# Tuning a minibinder against a Nocardia DUF1508 protein

The target was a DUF1508 domain-containing protein from Nocardia.

Target sequence: MAVSGTGAGSGGPLCPADATGGWEPAGTPDAPWLVKDYGEYRGRVTRTAGATCVWRVGRPDGSMLRESSARGVEEAKALADAWVARARGQAEGDRV

Starting binder: SDKEIIRKIREAVEELYEEYKKKNIKLTKKSESSIKVFIEFLGNDITTLDDVLESASERVKIFKDDKELAKDFEERVKRVL

Backbone model:
Amino acid sequence: MAVSGTGAGSGGPLCPADATGGWEPAGTPDAPWLVKDYGEYRGRVTRTAGATCVWRVGRPDGSMLRESSARGVEEAKALADAWVARARGQAEGDRV
Amino acid sequence: SDKEIIRKIREAVEELYEEYKKKNIKLTKKSESSIKVFIEFLGNDITTLDDVLESASERVKIFKDDKELAKDFEERVKRVL
């Protein structure tokens, strides 16, 4: 059945099924978010009241490096992953 | 409109940051990086007002080690709203 104006994947709150690709559930039931530990970076994705998500990447010390919007949770996760991949390439790929 | 509100918030926060720099008020590295990232975020075309308000609420918490900044930031944002 189609449900007009509400969709689990587009406008609803983050759910456990969104925690894929190394992303883990975090926050509280009232304010859930996704978090990913890249090691030297930490990513976070939050859904806002609209249809958009906000993704953030920072250092473990709490310094914020990037914040931007995305149309949905899957795009937000992908953009954060891509940003980290680019940042690691610029740091000459120090993986140790 | 939402874009006008966002633009005014960005301008208010930019002005606040410039006032701090002009007065040689030192910010923690965490607070300074966060405010600069916020200003850039508000300049993005796809950013919604809901996104901005969630981001501002988070900034107030991040700024807790710079008590005057947290107060000043919140007042500047609320003044626009």
């Amino acid at each position: 059945m189609a449900v007009s104006g509400t969709g689990a994947g587009s406008g609803g709150p983050l759910c456990p099924a969104d925690a894929t690709g190394g992303w883990e559930p975090a926050g509280t039931p009232d304010a859930p978010w996704l978090v990913k530990d890249y090691g030297e970076y930490r990513g976070r994705v939050t859904r806002t009241a609209g249809a958009t998500c906000v993704w953030r990447v920072g250092r473990p010390d709490g310094s914020m490096l990037r914040e931007s919007s995305a149309r949905g949770v899957e795009e937000a996760k992908a953009l954060a992953d891509a940003w980290v991949a680019r940042a690691r390439g610029q740091a000459e790929g120090d993986r140790v | 409109s939402d874009k006008e509100i966002i633009r005014k918030i960005r301008e208010a926060v930019e002005e606040l940051y410039e006032e701090y720099k002009k007065k040689n008020i030192k910010l923690t590295k965490k607070s300074e990086s966060s405010i600069k990232v916020f200003i850039e975020f508000l300049g993005n075309d796809i950013t919604t007002l809901d996104d901005v308000l969630e981001s501002a609420s988070e900034r107030v918490k991040i700024f807790k080690d710079d008590k005057e900044l947290a107060k000043d930031f919140e007042e500047r944002v609320k003044r626009v709203l």

Every structure and outcome here came from computational prediction, with nothing measured in an assay.

## 1. I46K, L69F, A70R

The binder's loop residue I46 rested against target S69, while its L69 and A70, in helix 4, made no steady target contact. Checked in silico, this mutant looked like a large downgrade and was dropped. The model could not place it confidently. Adding positive charge and bulk may have disturbed the binder, but the contacts did not explain the loss.

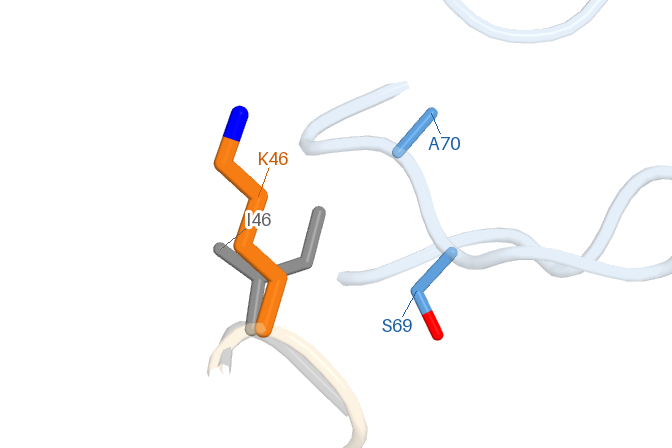
I46K near target S69 and A70, overlaid on the earlier pose, with the old side chain gray, the new one orange and target residues blue. Here and below, any dashes link polar atoms that lie close in one sampled model; the discussion ignores those that don't recur across predictions.

## 2. F38L, I46L, I62V

Binder F38 grazed target E67, I62 grazed target M64, and I46 lay against target S69. With these substitutions, the binder was predicted to bind about equally well, so the starting design remained the current lead. L46 extended its contact to target A70 and R71, L38 still grazed E67, and V62 lost touch. Conservative hydrophobic swaps at the interface's edge seemed to matter little.

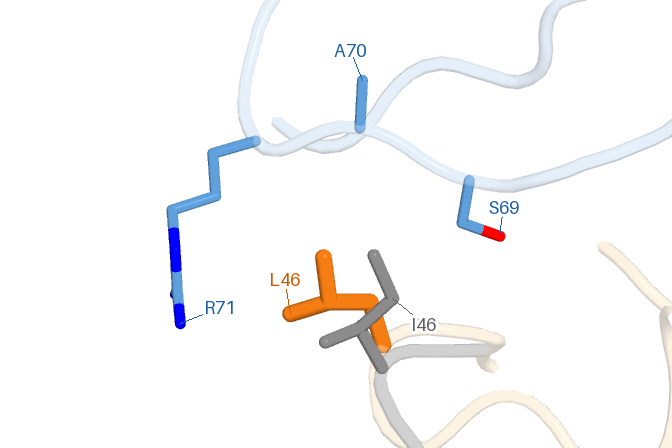
I46L beside target S69, A70 and R71.

## 3. T47Y, E58D, R59K

Binder T47 brushed target S69. In helix 3, E58 formed a salt bridge with target R44, while R59 paired with target E67 and leaned on M64, close to the like-charged R56. The mutant's predicted affinity was far lower than the current lead's, and it was discarded. No reliable pose emerged. Aspartate and lysine kept the charges but shortened their reach, perhaps weakening both bridges, though the bulky tyrosine could also have interfered.

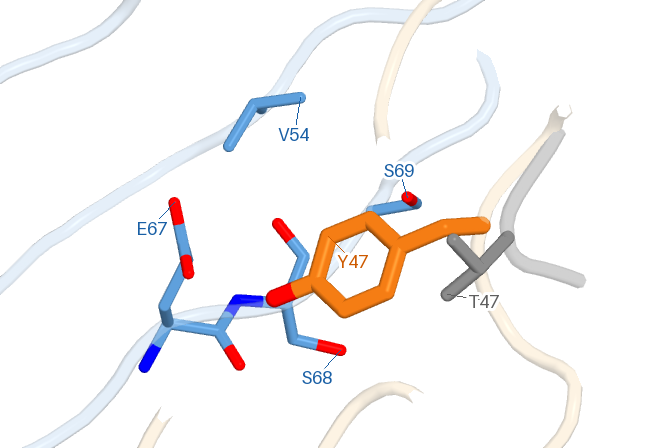
T47Y overlaid on the earlier pose, near target V54, E67, S68 and S69.

## 4. T47Q, R59T

This mutant also replaced binder T47, at the fringe of target S69, and R59, the partner of target E67 and M64. The pair produced much looser modelled binding and was not kept. Its placement was uncertain. Threonine lacks arginine's charge and length, making the lost bridge a plausible cause, although T47Q was not tested separately.

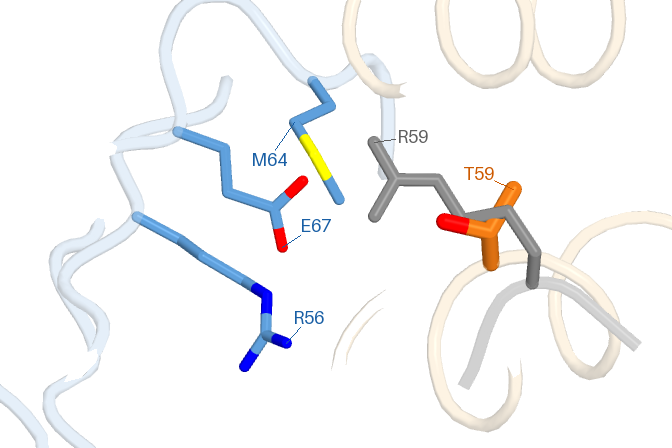
R59T overlaid on the earlier pose, with target R56, M64 and E67.

## 5. F41L, D50N

F41, in the binder's helix 2, lay across target V54, E67, S68 and S69, and binder D50 touched target A49. In silico, the mutant was a steep step down, leaving the current lead in place. It had no dependable pose. Leucine may have covered this stretch of sheet less well than a flat aromatic ring, but losing D50's charge could have contributed.

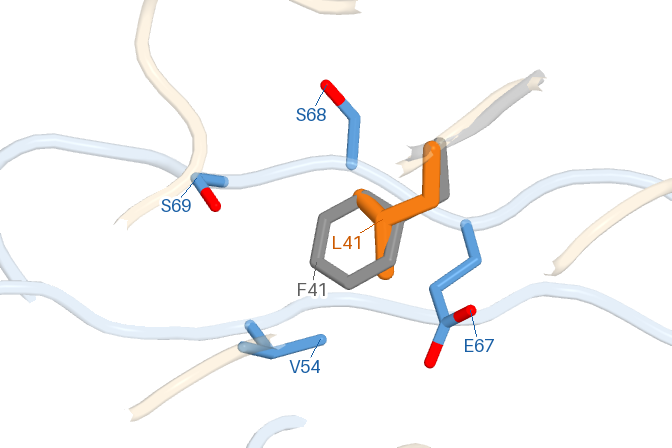
F41L overlaid on the earlier pose, against target V54, E67, S68 and S69.

## 6. K29T, R59V

Binder K29 only skimmed target S63, whereas R59 bridged to target E67 and contacted M64. Given both substitutions, the binder was expected to bind far worse, and neither was kept. The model found no convincing arrangement. Valine is hydrophobic but short and uncharged, so suspicion again fell on losing R59.

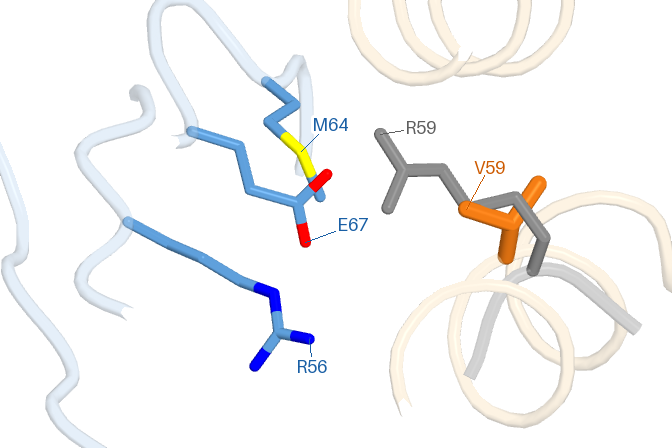
R59V overlaid on the earlier pose, facing target R56, M64 and E67.

## 7. V37F, F41Y, E54Q

Binder V37 nestled against target M64 through E67, next to the patch under F41. Binder E54 touched target T46 and T48 and formed a salt bridge with R56. Computed affinity fell far below the current lead's, so the mutant was set aside. Its pose was unresolved. Larger side chains might have crowded helix 2 off the sheet, while glutamine gave up the charge facing R56.

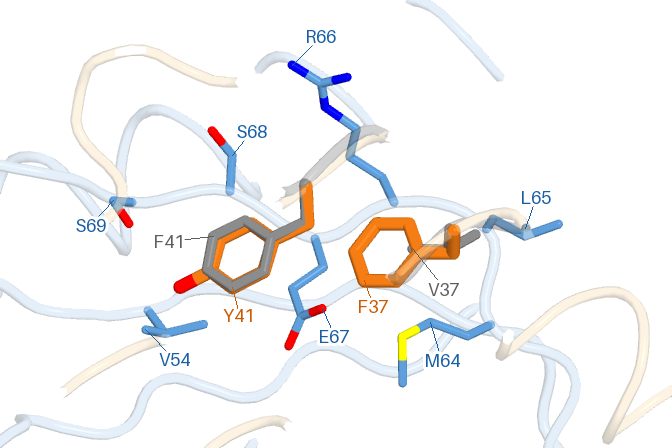
V37F and F41Y overlaid on the earlier pose, along target V54 and M64 through S69.

## 8. S33L, I46N

S33, in the binder's helix 2, lightly touched target S63 and M64, and binder I46 sat on target S69. Together, the substitutions gave much weaker predicted binding and were rejected. The mutant could not be positioned reliably. Leucine may have been too large for serine's spot, or asparagine may have altered the loop.

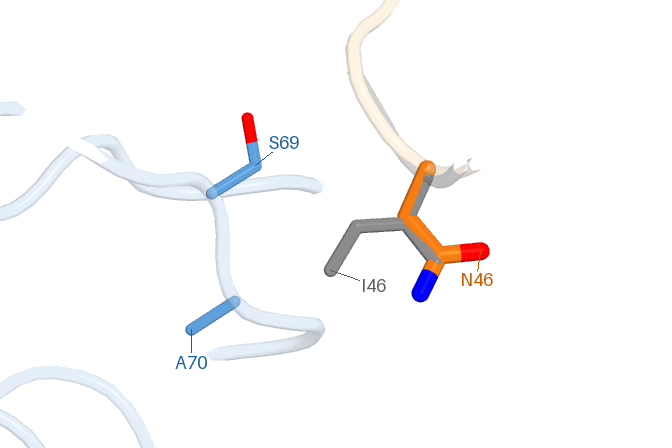
I46N overlaid on the earlier pose, near target S69 and A70.

## 9. D50M, E54W, R59S

Along the binder's helix 3, D50 touched target A49, while E54 and R59 paired with target R56 and E67, respectively. The computational check showed a large downgrade, and the starting design stayed the current lead. No trustworthy complex formed. Removing both salt bridges and adding hydrophobic bulk probably suited this polar surface poorly.

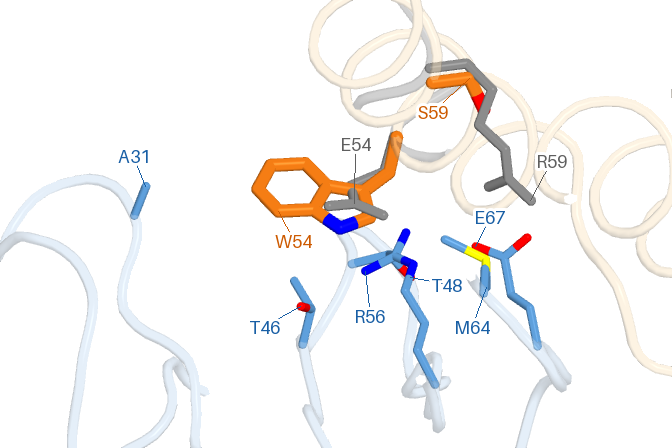
E54W and R59S overlaid on the earlier pose, with target T46, T48, R56, M64 and E67.

## 10. N44E, L69F

The binder's loop residue N44 hydrogen-bonded to target S68, and its L69 had no steady target contact. With these substitutions, the binder was predicted to bind better, and the mutant became the current lead. E44 kept the hydrogen bond and added a salt bridge to target R66, while F69 stayed off the interface. The new charge pair was the likelier reason, though it was not isolated.

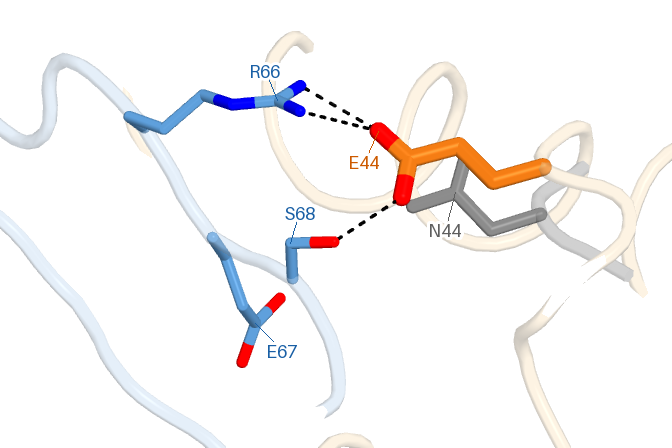
N44E beside target R66, E67 and S68.

## 11. E18N, S55G

Binder E18, in helix 1, had no lasting target contact, while S55, in helix 3, hydrogen-bonded to target E67. The mutant's predicted affinity was higher, so it took over as the current lead. N18 remained uninvolved, G55 merely brushed target R56 and E67, and binder K30 regained a contact with target G62 seen in the starting design. Removing a side chain may have let helix 3 settle more comfortably, but the contacts offered no clear explanation.

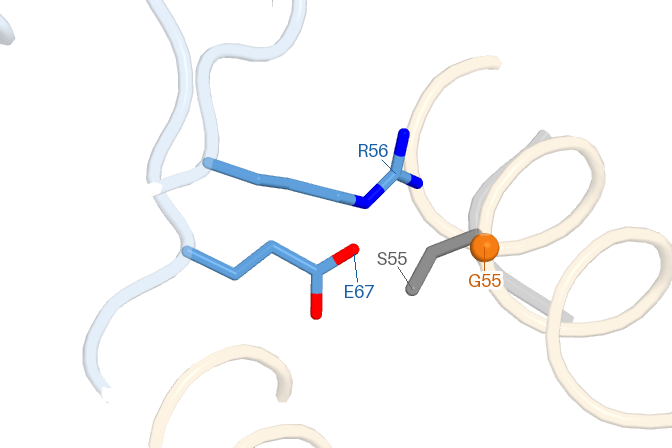
S55G near target R56 and E67.

## 12. V37P, F41M, T47I

Binder V37 covered target M64 through E67, F41 covered V54, E67 and S68, and T47 grazed S69. These substitutions produced far looser modelled binding and were not adopted. P37 retained only target L65 and R66, M41 only V54 and E67, and I47 still grazed S69. Binder S34 and E44 gained hydrogen bonds, but S33 lost its bond to the target's M64 backbone, and D51 its bonds to target T52 and S69. Thinner packing, perhaps with a proline-distorted helix, likely shifted the interface.

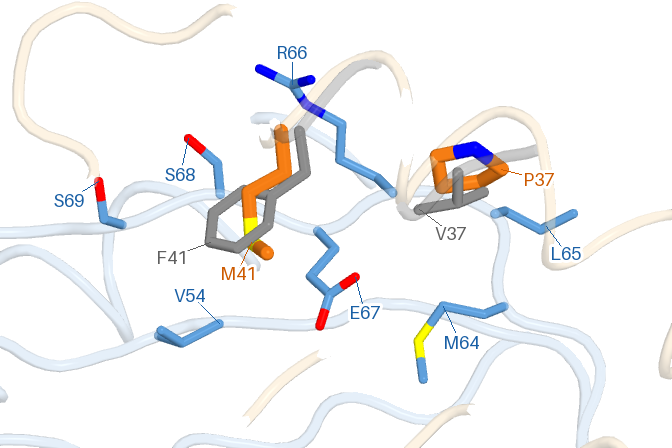
V37P and F41M against target V54 and M64 through S69.

## 13. N24G, I46K, A70R

Binder I46 rested on target S69, while the binder's N24, in a loop, and A70 made no steady contact. In silico this looked like an upgrade, and it became the current lead. K46 still lay against S69 and now hydrogen-bonded to its backbone, binder E58 gained contact with target R56, and G24 and R70 stayed clear. Lysine's long stem and polar tip may have suited this edge. Yet the current lead now carried every substitution from the first mutant, suggesting that their effect depended on the surrounding sequence.

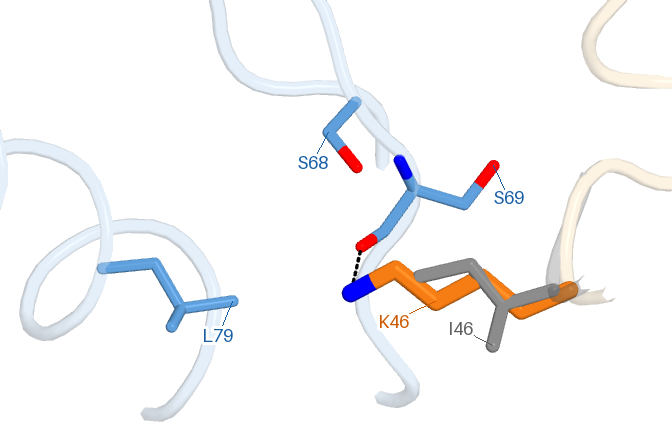
I46K with target S68, S69 and L79.

## 14. D51W, E54T

In helix 3, binder D51 hydrogen-bonded to target T48 and S69 and touched V54. Binder E54 contacted target T46 and T48 and bridged to R56, despite the nearby negative E67. With both replaced, the binder was expected to bind far worse, and the current lead stood. W51 spread over target T46 through T48 and T52 through V54, hydrogen-bonding to T52, but T54 hardly reached T48. Binder E58 picked up the R56 bridge at the price of approaching E67, and F41 lost target S69. Broader contact apparently could not replace the original polar pairings.

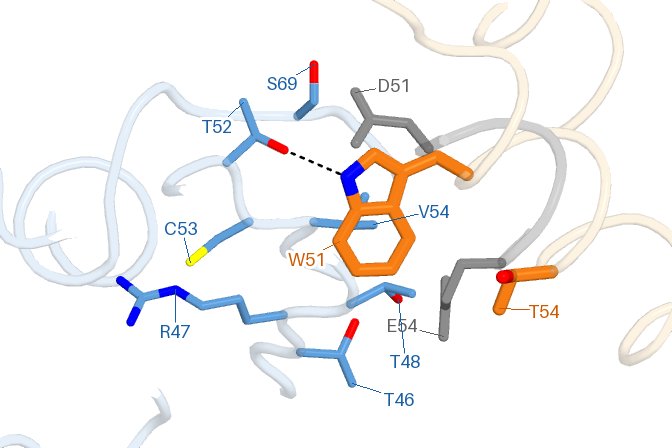
D51W and E54T among target T46, R47, T48, T52, C53, V54 and S69.

## 15. F41R, D50E

Binder F41 spanned target V54 and E67 through S69, and D50 touched target A49. The mutant's computed affinity was far below the current lead's, so it was dropped. The model settled on no clear pose. Since D50E preserved the charge, trading a well-packed ring for a flexible, charged arginine seemed the likelier problem.

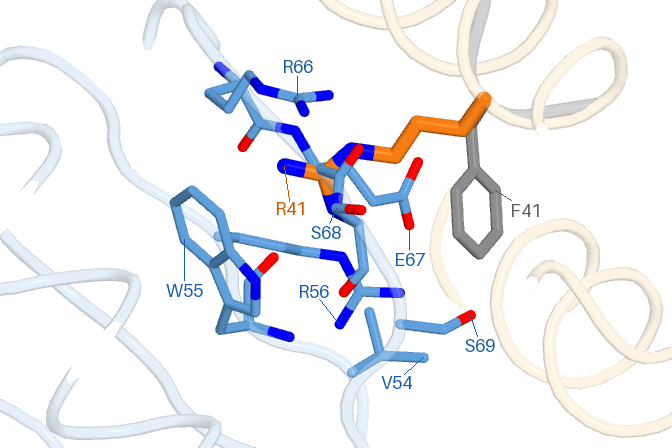
F41R overlaid on the earlier pose, near target V54 through R56 and R66 through S69.

## 16. G55N, E58K

Binder G55 skimmed target R56 and E67, while E58 bridged to target R44 and leaned on R56. The pair gave much looser predicted binding and was discarded. Its position on the target was uncertain. Lysine would have faced both arginines with a like charge, and asparagine may have crowded position 55.

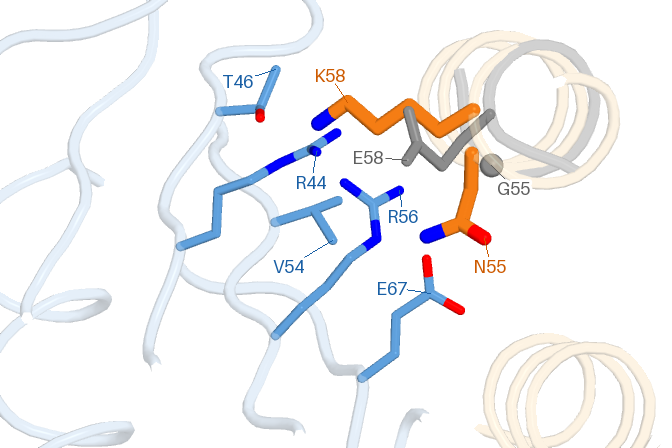
E58K and G55N overlaid on the earlier pose, with target R44, T46, V54, R56 and E67.

## What this target wants from a binder

The best design was mutant 13, carrying E18N, N24G, N44E, I46K, S55G, L69F and A70R. It had a confidently modelled interface and was predicted to bind far better than the start.

Final binder: SDKEIIRKIREAVEELYNEYKKKGIKLTKKSESSIKVFIEFLGEDKTTLDDVLEGASERVKIFKDDKEFRKDFEERVKRVL

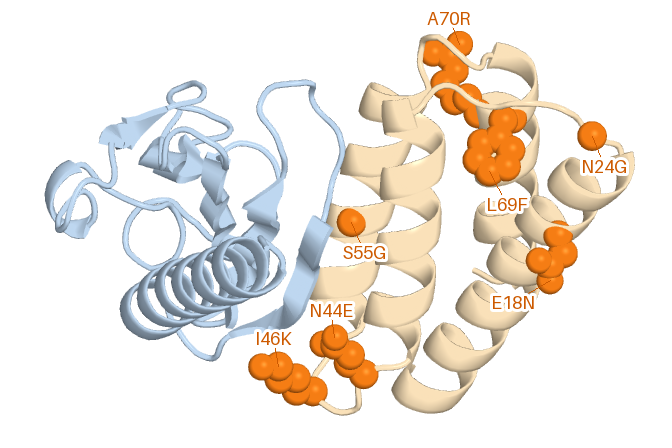
The final complex, with the target pale blue, the binder pale orange and side chains that differ from the start as orange spheres.

Because substitutions always came in groups, preferences at single positions remained inferences. On the binder's helix 2, the predictions favored compact V37 and aromatic F41 over the target's V54 and M64 through S69, with small S33 bonding to the M64 backbone. On helix 3, they favored D51 for hydrogen bonds to target T48 and S69, glutamates at 54 and 58 facing target R56 and R44, and arginine at 59 facing target E67. Glycine served at 55. In the connecting loop, they favored E44 beside target R66 and, in this background, K46 at the S69 backbone.

The predictions argued against replacing V37 or F41, shortening, neutralizing or reversing helix 3's salt-bridging side chains, and trading its polar contacts for hydrophobic bulk.